# Antibody Fv replacements against ribosomal protein L17

The target was 50S ribosomal protein L17 from Candidatus Nasuia deltocephalinicola: MRHYFKFRSFGSSNSYRKSLFINLCNCLIKYEFLNIGLLKAKELKIFLEPIITISKNYSNFNFKFLYKKIKNIDTIFKLFKIIGPRYVFKNGGYLKIYKNGFRKGDNSSTCIISFV

The starting Fv was: VH: QVQLPESGPRLVKPSETLSLTCSVSGESITNTDHYWTWIRQHPGKGLEWIGNIFYSGRVYYSPSLKTRLTISIDTSKNQFYLRLNSATAADTAVYYCARGSARTKGGSRFEFAMDVWGQGTTVTVSS VL: DIVMTQSPLSLPVTPGEPASISCRSSQSLLLFPGYQLLDWYLQKPGQSPQLLIYLASNRASGVPDRFSGSGSGTYFTLKISRVEAEDVGVYYCMQDDFFIYTFGQGTKVEIK

This is the structural model for those sequences.
């Protein structure tokens, strides 16, 4: 009995997509740049900018908020101890998207998202 | 090699401001993996943390000193400063500056500690 | 305010013998799983402090493997498996409550 079509067709689309997105978030915080598709970069920026704002001030409330969103303790630690203090006087705009010059205007084109 | 020489007046009169400079050599004070710290040690006593500063200007102060304390940074001079107002004899100590480091080390865990210290400078508060 | 209490305050040792220093916090340091923000520093006679252990149990670069840290919550231990003459000095624990630091009183280790 072959089961691989069941797993691909049923259970993984929403859960799988959310897991991949969180992994990209963790990688961006860890390495501070990624080379990815433009649409993914825009989604990451929208998702992470409010999280970086919250990370400027540690509290139990803010920790629980970030834990609901990210789940990765190492990422949350870096957010509070490194990223937040770095941008404490900046109001938004912590991440910037640099489009790949080779394939401009293509929605499938790659870009670099990085911290400023 | 990173070095953190402390400098400033070694004698301060009571009620005056204690002012010290830490000069960072061997790296840029704007290194995003690092933060900058003041610690003191009273004669024959243990270590007491004073405060931290990030190159962004974010500060953290010891609650016991906060009302008299200013820590500042000048990135163009690669220096950070301690200013303690209304000095008393109780402020007589050896003052150290130190570098806090927050970097990835060969894995998923982040190293976070004060890994480089200055030589220390003695400040006496006396009339 | 987190209070850090070291024991003993004075520790005479014989070279080649093990030594143990304890550090107790007035509040749990288990803020993050796997991130117990407790460090150990050594100040040798006439020198500035130097980092030995960070995050309760990780040896800093260049620290001999005879040094080890352990503990969790409110109770932490620094062990020296075989004390050497160069290990004399004052040992401090320090807690980090998100950049609000507190040192213990220090433990003076000396050759008896």
């Amino acid at each position: 009995m072959r089961h691989y079509f069941k797993f691909r067709s049923f259970g993984s689309s929403n859960s799988y997509r959310k897991s991949l997105f969180i992994n990209l978030c963790n990688c961006l915080i860890k390495y501070e740049f990624l080379n990815i598709g433009l649409l993914k970069a825009k989604e990451l920026k929208i998702f992470l900018e409010p999280i970086i704002t919250i990370s400027k001030n540690y509290s139990n409330f803010n920790f629980k908020f970030l834990y609901k969103k990210i789940k990765n303790i190492d990422t949350i630690f870096k957010l509070f101890k490194i990223i937040g203090p770095r941008y404490v006087f900046k109001n938004g705009g912590y991440l910037k998207i640099y489009k790949n010059g080779f394939r401009k205007g293509d929605n499938s084109s790659t870009c670099i998202i990085s911290f400023v | 090699q990173v070095q953190l020489p402390e400098s400033g007046p070694r004698l301060v009169k009571p009620s005056e401001t204690l002012s010290l400079t830490c000069s960072v050599s061997g790296e840029s004070i704007t290194n995003t993996d690092h933060y900058w710290t003041w610690i003191r040690q009273h004669p024959g006593k243990g270590l007491e943390w004073i405060g931290n500063i990030f190159y962004s200007g974010r500060v953290y102060y010891s609650p016991s000193l906060k009302t008299r304390l200013t820590i500042s940074i000048d990135t163009s001079k690669n220096q950070f400063y301690l200013r303690l107002n209304s000095a008393t004899a109780a402020d007589t100590a050896v003052y150290y500056c130190a570098r806090g480091s927050a970097r990835t080390k060969g894995g998923s865990r982040f190293e976070f500690a004060m890994d480089v210290w200055g030589q220390g400078t003695t400040v006496t508060v006396s009339s | 305010d987190i209070v850090m209490t070291q024991s003993p305050l004075s520790l005479p040792v014989t070279p080649g013998e093990p030594a143990s220093i304890s550090c107790r916090s007035s509040q749990s340091l288990l803020l993050f799983p796997g991130y117990q923000l407790l460090d150990w520093y050594l100040q040798k006679p006439g020198q500035s402090p130097q980092l030995l252990i960070y995050l309760a149990s990780n040896r800093a670069s260049g620290v001999p493997d005879r040094f080890s840290g352990s503990g969790s919550g409110t109770y932490f231990t620094l062990k020296i498996s075989r004390v050497e003459a160069e290990d004399v000095g004052v040992y401090y624990c320090m807690q980090d409550d998100f950049f609000i630091y507190t040192f213990g009183q220090g433990t003076k280790v000396e050759i008896k």

Numbering is sequential along each chain, rather than by an antibody scheme. Binder residues carry VH or VL, and all others belong to the target.

The site was largely helical. VL covered a hydrophobic patch around Tyr58, Phe63, Ile73, Phe77 and Phe80, while VH reached Ile82, Pro85, Arg86 and Val88. Both chains met Lys81. All structures and binding changes here were computed predictions, and none was checked by experiment.

## VH F54M and VL F32I

The mutant carrying VH F54M and VL F32I was predicted to bind worse than the starting design. VH Met54 still lay against Pro85. VL Ile32 kept Phe63 and reached Tyr67, but gave up the ring's packing with Tyr58, Ile73, Ile76, Phe77 and Phe80. VL Tyr35 also lost its hydrogen bond to Asp74. Removing either ring could have been responsible.

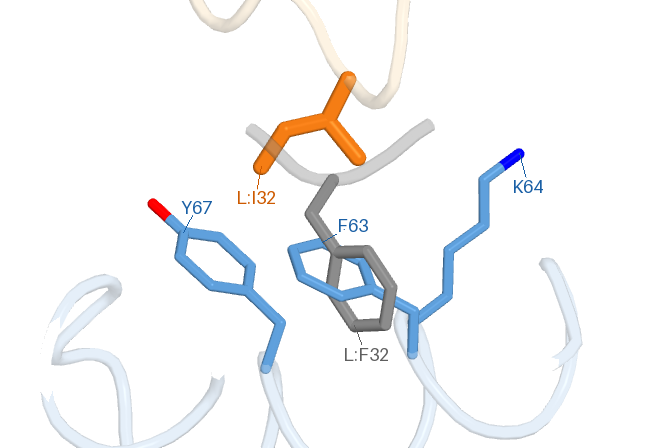
VL F32I near target Phe63, Lys64 and Tyr67, with the old binder laid onto the new pose, the old side chain gray, the new one orange and target residues blue. Only one of the repeated predictions is pictured each time, with dashes for its possible hydrogen bonds; only those that persist from model to model count as bonds in the text.

## VH D33N, VH F54Y and VL F32H

Together, VH D33N, VH F54Y and VL F32H were predicted to boost binding over the start. VH Tyr54 extended its packing from Pro85 to Arg86, and VH Asn33 grazed Ile82, where aspartate had made no lasting contact. VH Tyr35 gained packing and a hydrogen bond to the backbone of Lys81. VL His32 retained only Ile73, so broad hydrophobic contact from that position was apparently dispensable here. All three replacements were carried forward.

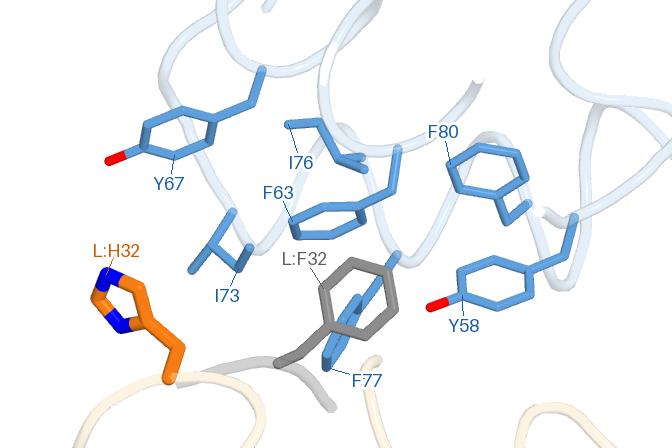
VL F32H among target Tyr58, Phe63, Ile73, Phe77 and Phe80.

## VH T32R and VH T104F

Adding VH T32R and VH T104F gave a better predicted binder than the best design so far. VH Thr32 had only brushed Ile82 and Arg86. The longer arginine formed a salt bridge with Glu32 and hydrogen-bonded to Tyr87 and the Val116 backbone. It also lay against Arg86, despite their like charges, and bonded to it through its own backbone.

VH Phe104 rested against Lys30, Asp74 and Lys78, which threonine had not engaged; the long aliphatic stems of lysines can accommodate a ring. Either replacement may have helped, and both were kept.

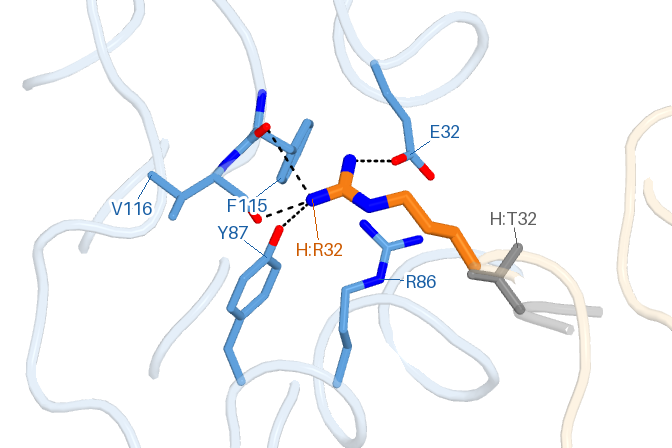
VH T32R with target Glu32, Arg86, Tyr87 and Val116.

## VH A102V, VH G107D and VH F110D

The combination of VH A102V, VH G107D and VH F110D was predicted to diminish binding. None of the new residues held a stable contact. Previously, VH Ala102 had touched Ile82, the VH Gly107 backbone had bonded to Lys30, and VH Phe110 had covered Asp74, Phe77 and Lys78, with a backbone hydrogen bond to Asp74. Trading that ring for a carboxylate near Asp74 was a plausible cause, though it was not tested alone.

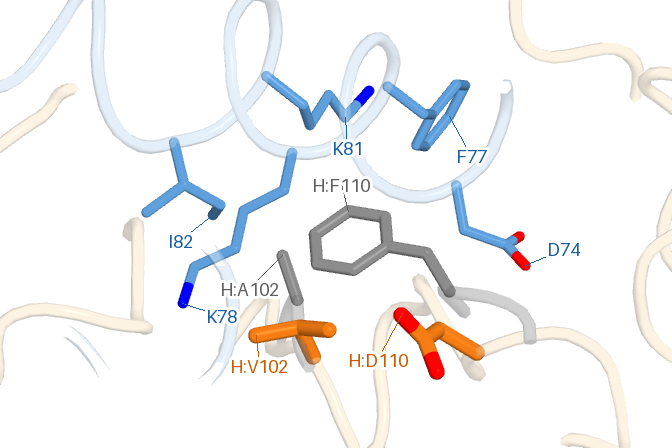
VH F110D and VH A102V with target Asp74, Phe77, Lys78 and Ile82.

## VH N33L and VH S56G

With VH N33L and VH S56G, the Fv was predicted to bind far worse. VH Ser56 had hydrogen-bonded to the Pro85 backbone and leaned on Arg86, whereas glycine merely skimmed Arg86 and Phe89. VH Leu33, like asparagine, made only glancing contacts. Further away, VH Arg32 lost Tyr87, VH Phe104 lost Lys78 and VH Gly107 lost Lys30, suggesting a disturbance beyond the missing hydroxyl.

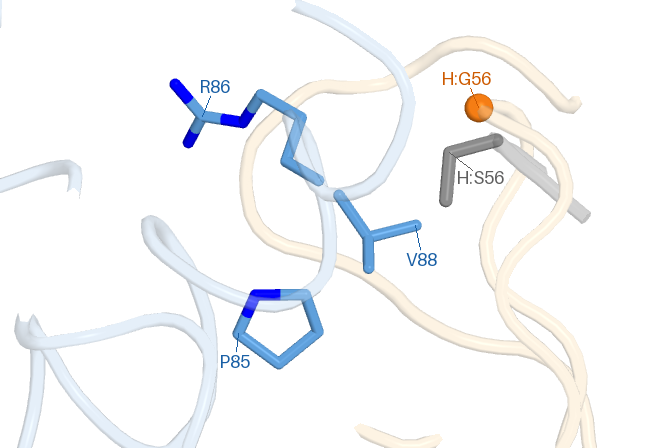
VH S56G beside target Pro85, Arg86 and Val88.

## VH G57I and VH R58Y

VH G57I with VH R58Y made a poorer predicted binder. VH Ile57 packed against Phe89, which glycine had scarcely reached. VH Tyr58 kept the arginine's contact with Val88 but exchanged Pro85 for Phe89, and VH Tyr54 stopped packing against Lys81. Covering Phe89 seemingly did not repay those losses.

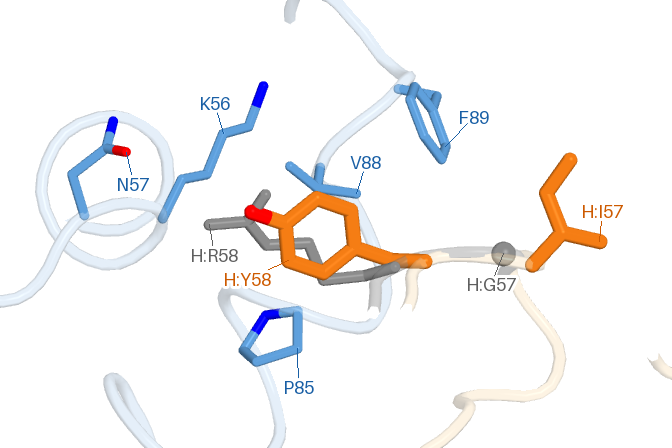
VH R58Y and VH G57I with target Pro85, Val88 and Phe89.

## VH N33L, VH R109N and VL Y35L

The mutant combining VH N33L, VH R109N and VL Y35L was predicted to bind worse. Both VH positions remained marginal to the interface. VL Leu35 preserved packing with Ile73 and Phe77 but lacked the hydroxyl that had bonded to Asp74. The VH Phe110 backbone also let go of Asp74, and VL Leu31 and VL Leu55 left Phe77. VH N33L had also appeared in an earlier unfavorable mutant, so the hydroxyl could not be singled out.

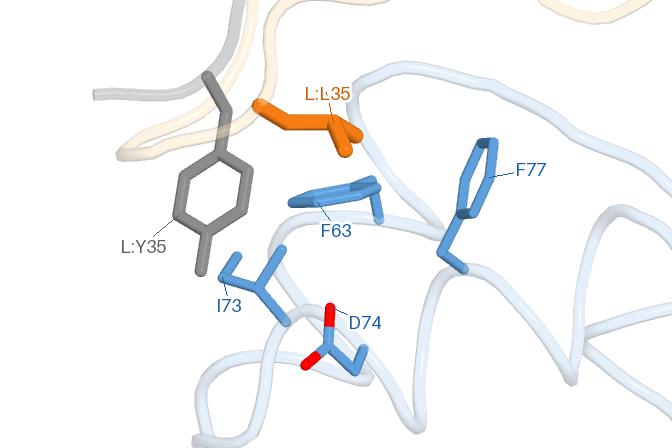
VL Y35L with target Ile73, Asp74 and Phe77.

## VH Y35E and VL L55H

Predicted binding was essentially unchanged by VH Y35E and VL L55H. VH Glu35 replaced the tyrosine's packing against Lys81 with a salt bridge, while VL His55 met Phe77 as leucine had. The cost of desolvating the new charge may have offset its pairing. Neither replacement was kept.

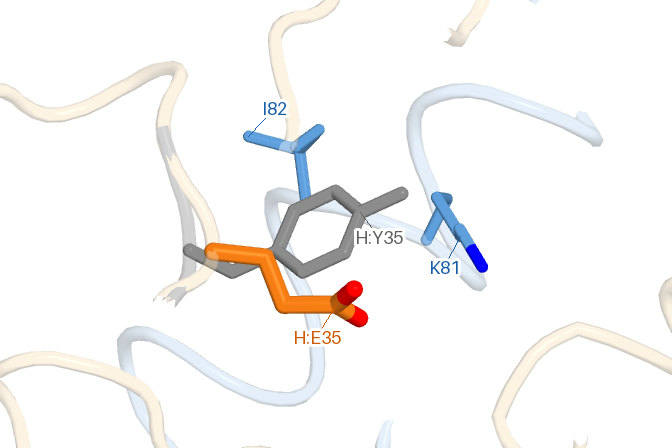
VH Y35E beside target Lys81 and Ile82.

## VH Y54E and VH R109T

VH Y54E and VH R109T produced a much poorer predicted binder. VH Tyr54 had hydrogen-bonded to the Lys81 backbone and spanned Lys81, Ile82 and Pro85; glutamate retained only Pro85. VH Thr109 grazed Asp74, as arginine had. The likelier cause was therefore the exchange of a ring for a charge on a largely nonpolar surface.

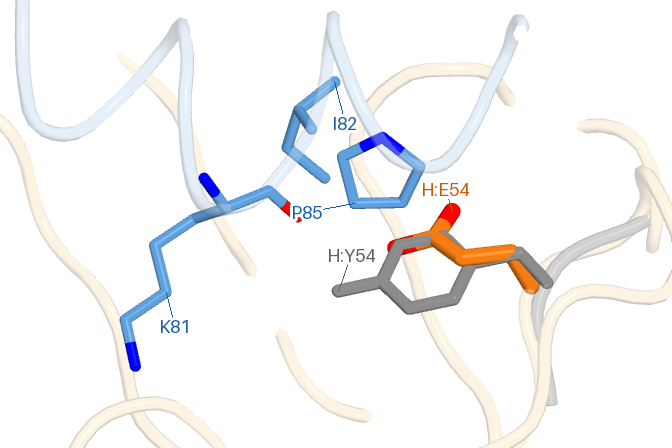
VH Y54E with target Lys81, Ile82 and Pro85.

## VH G107D and VL F99E

The mutant with VH G107D and VL F99E was predicted to bind better. VL Glu99 preserved the phenylalanine's packing against Tyr58 and added a hydrogen bond to that residue's backbone. VH Asp107 lost the glycine's backbone bond to Lys30, but VH Ser108 bonded to that lysine instead. VH G107D was thus tolerable in this setting, although its own contribution remained unknown. Both replacements joined the best design so far.

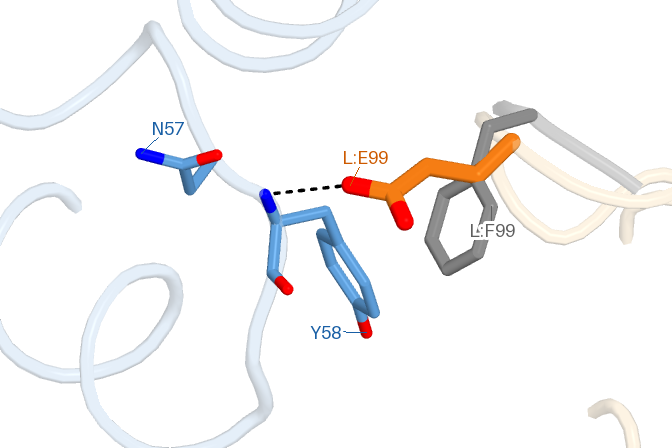
VL F99E beside target Asn57 and Tyr58.

## VH Y55E and VL L31F

Introducing VH Y55E and VL L31F left predicted binding about level with the best design so far. VL Phe31 added Tyr58 and Phe63 to the leucine's contact with Phe77. However, VH Glu55 lost the tyrosine's packing against Arg86, VL Glu99 left Tyr58, and VH Ser108 released Lys30. Gains and losses may have cancelled, and the pair was not retained.

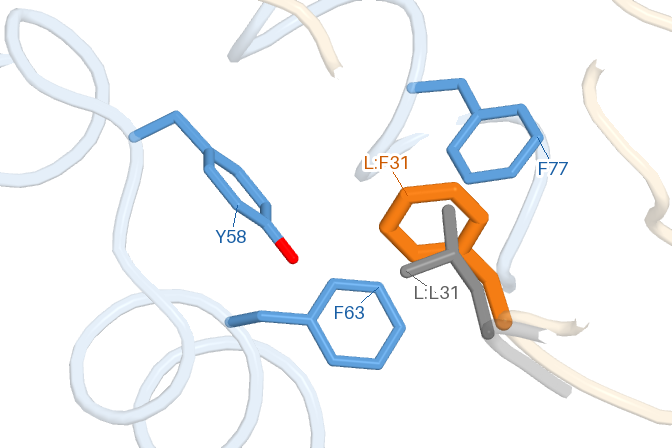
VL L31F with target Tyr58, Phe63 and Phe77.

## VH Y54H, VL L31F and VL L37V

VH Y54H, VL L31F and VL L37V were jointly predicted to diminish binding. VH His54 settled against Arg86, abandoning Ile82, Pro85 and the Lys81 backbone, although VH Tyr35 took over some of that role. VL Phe31 traded Phe77 for Tyr58 and Phe63, and VL Glu99 again lost its hydrogen bond. VL Val37 stayed on Phe77. The result was consistent with a preference for VH Tyr54.

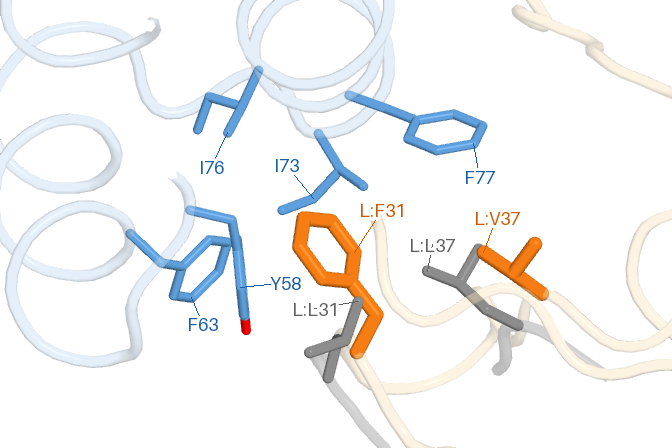
VL L31F and VL L37V with target Tyr58, Phe63 and Phe77.

## VL L37V and VL Y101I

VL L37V paired with VL Y101I gave a comparable predicted binder. The shorter VL Val37 still reached Phe77, while VL Ile101 lost the tyrosine's hydrogen bond to Lys81. That bond appeared expendable, perhaps because Lys81 had other partners. Neither replacement was adopted.

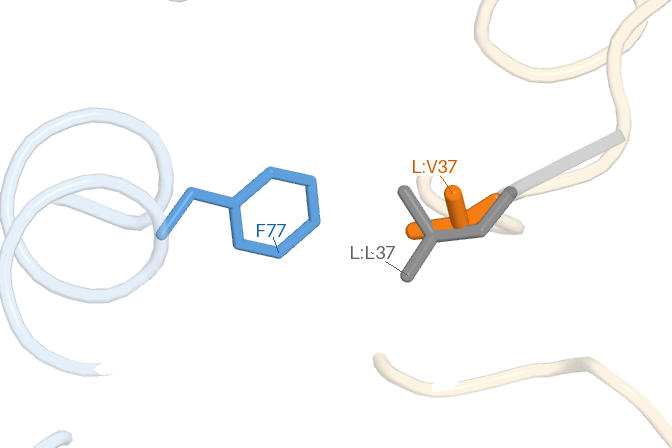
VL L37V beside target Phe77.

## VH Y60F and VL Y35V

The Fv bearing VH Y60F and VL Y35V was predicted to bind about as well. VH Phe60 turned a faint contact with Pro85 into packing. VL Val35 kept Phe77 but lost Ile73 and Asp74, including the hydrogen bond. New packing by VL Leu31 and VL His32 around Phe63 may have compensated. The best design so far stayed as it was.

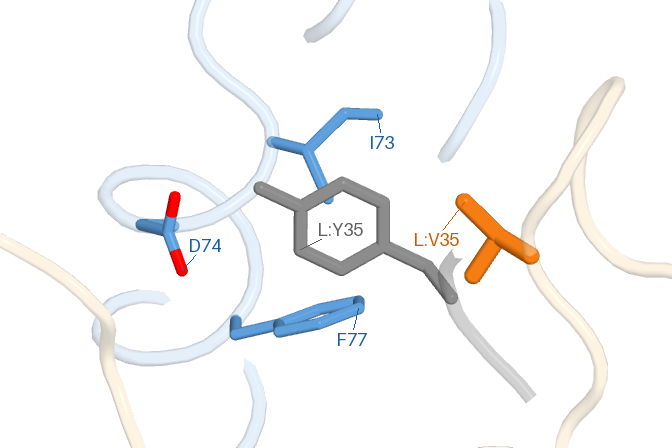
VL Y35V with target Ile73, Asp74 and Phe77.

## VH F112D and VL F98W

VH F112D and VL F98W made little difference to predicted binding. VH Asp112 gave up the ring's contact with Phe77 but stayed against Lys81 and formed a salt bridge with it. VL Trp98 kept Tyr58, Phe77 and Phe80 while losing Lys81. The new charge pair possibly balanced the lost packing, and these replacements were also set aside.

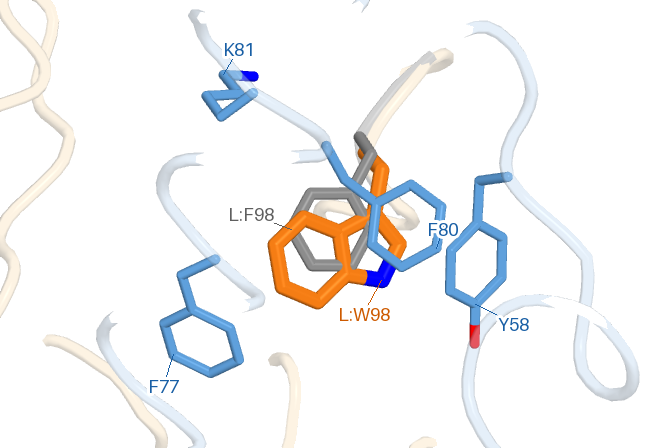
VL F98W with target Tyr58, Phe77, Phe80 and Lys81.

## The final design and what the predictions favored

The best design overall, predicted to bind far better than the start, carried VH T32R, D33N, F54Y, T104F and G107D, with VL F32H and F99E: VH: QVQLPESGPRLVKPSETLSLTCSVSGESITNRNHYWTWIRQHPGKGLEWIGNIYYSGRVYYSPSLKTRLTISIDTSKNQFYLRLNSATAADTAVYYCARGSARFKGDSRFEFAMDVWGQGTTVTVSS VL: DIVMTQSPLSLPVTPGEPASISCRSSQSLLLHPGYQLLDWYLQKPGQSPQLLIYLASNRASGVPDRFSGSGSGTYFTLKISRVEAEDVGVYYCMQDDFEIYTFGQGTKVEIK

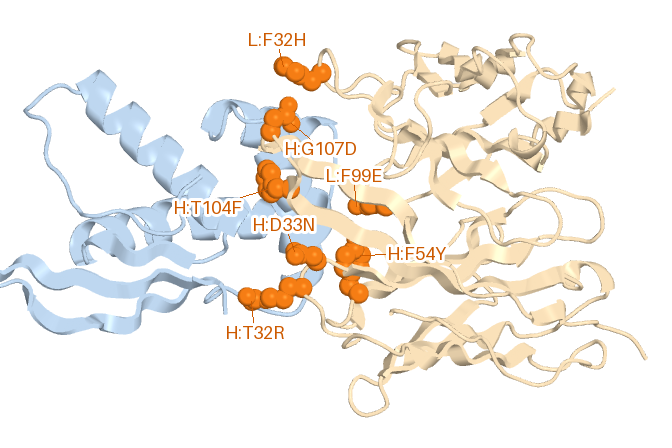
The final complex, with the target pale blue, the binder pale orange and side chains that differ from the start as orange spheres.

Replacements always came in groups, so preferences at single positions are inferences. The predictions favored aromatic cover around Phe77 and Lys78, supplied by VH Phe104, VH Phe110 and VL Phe98, and a tyrosine at VH 54 lying across Ile82 and Pro85. They also favored well-placed polar groups: a long cation at VH 32 for Glu32, a small hydroxyl at VH 56 for the Pro85 backbone, and glutamate at VL 99 for the Tyr58 backbone. VL Asp96 paired with Lys81 in both the starting and final designs, and further acids near that lysine brought no net gain.

Smaller side chains were tolerated at VL 35, VL 37 and VL 101 in some combinations. The predictions disfavored mutants with methionine, glutamate or histidine at VH 54, leucine at VH 33, glycine at VH 56, aspartate at VH 110, or bulky hydrophobic residues at VH 57 and VH 58.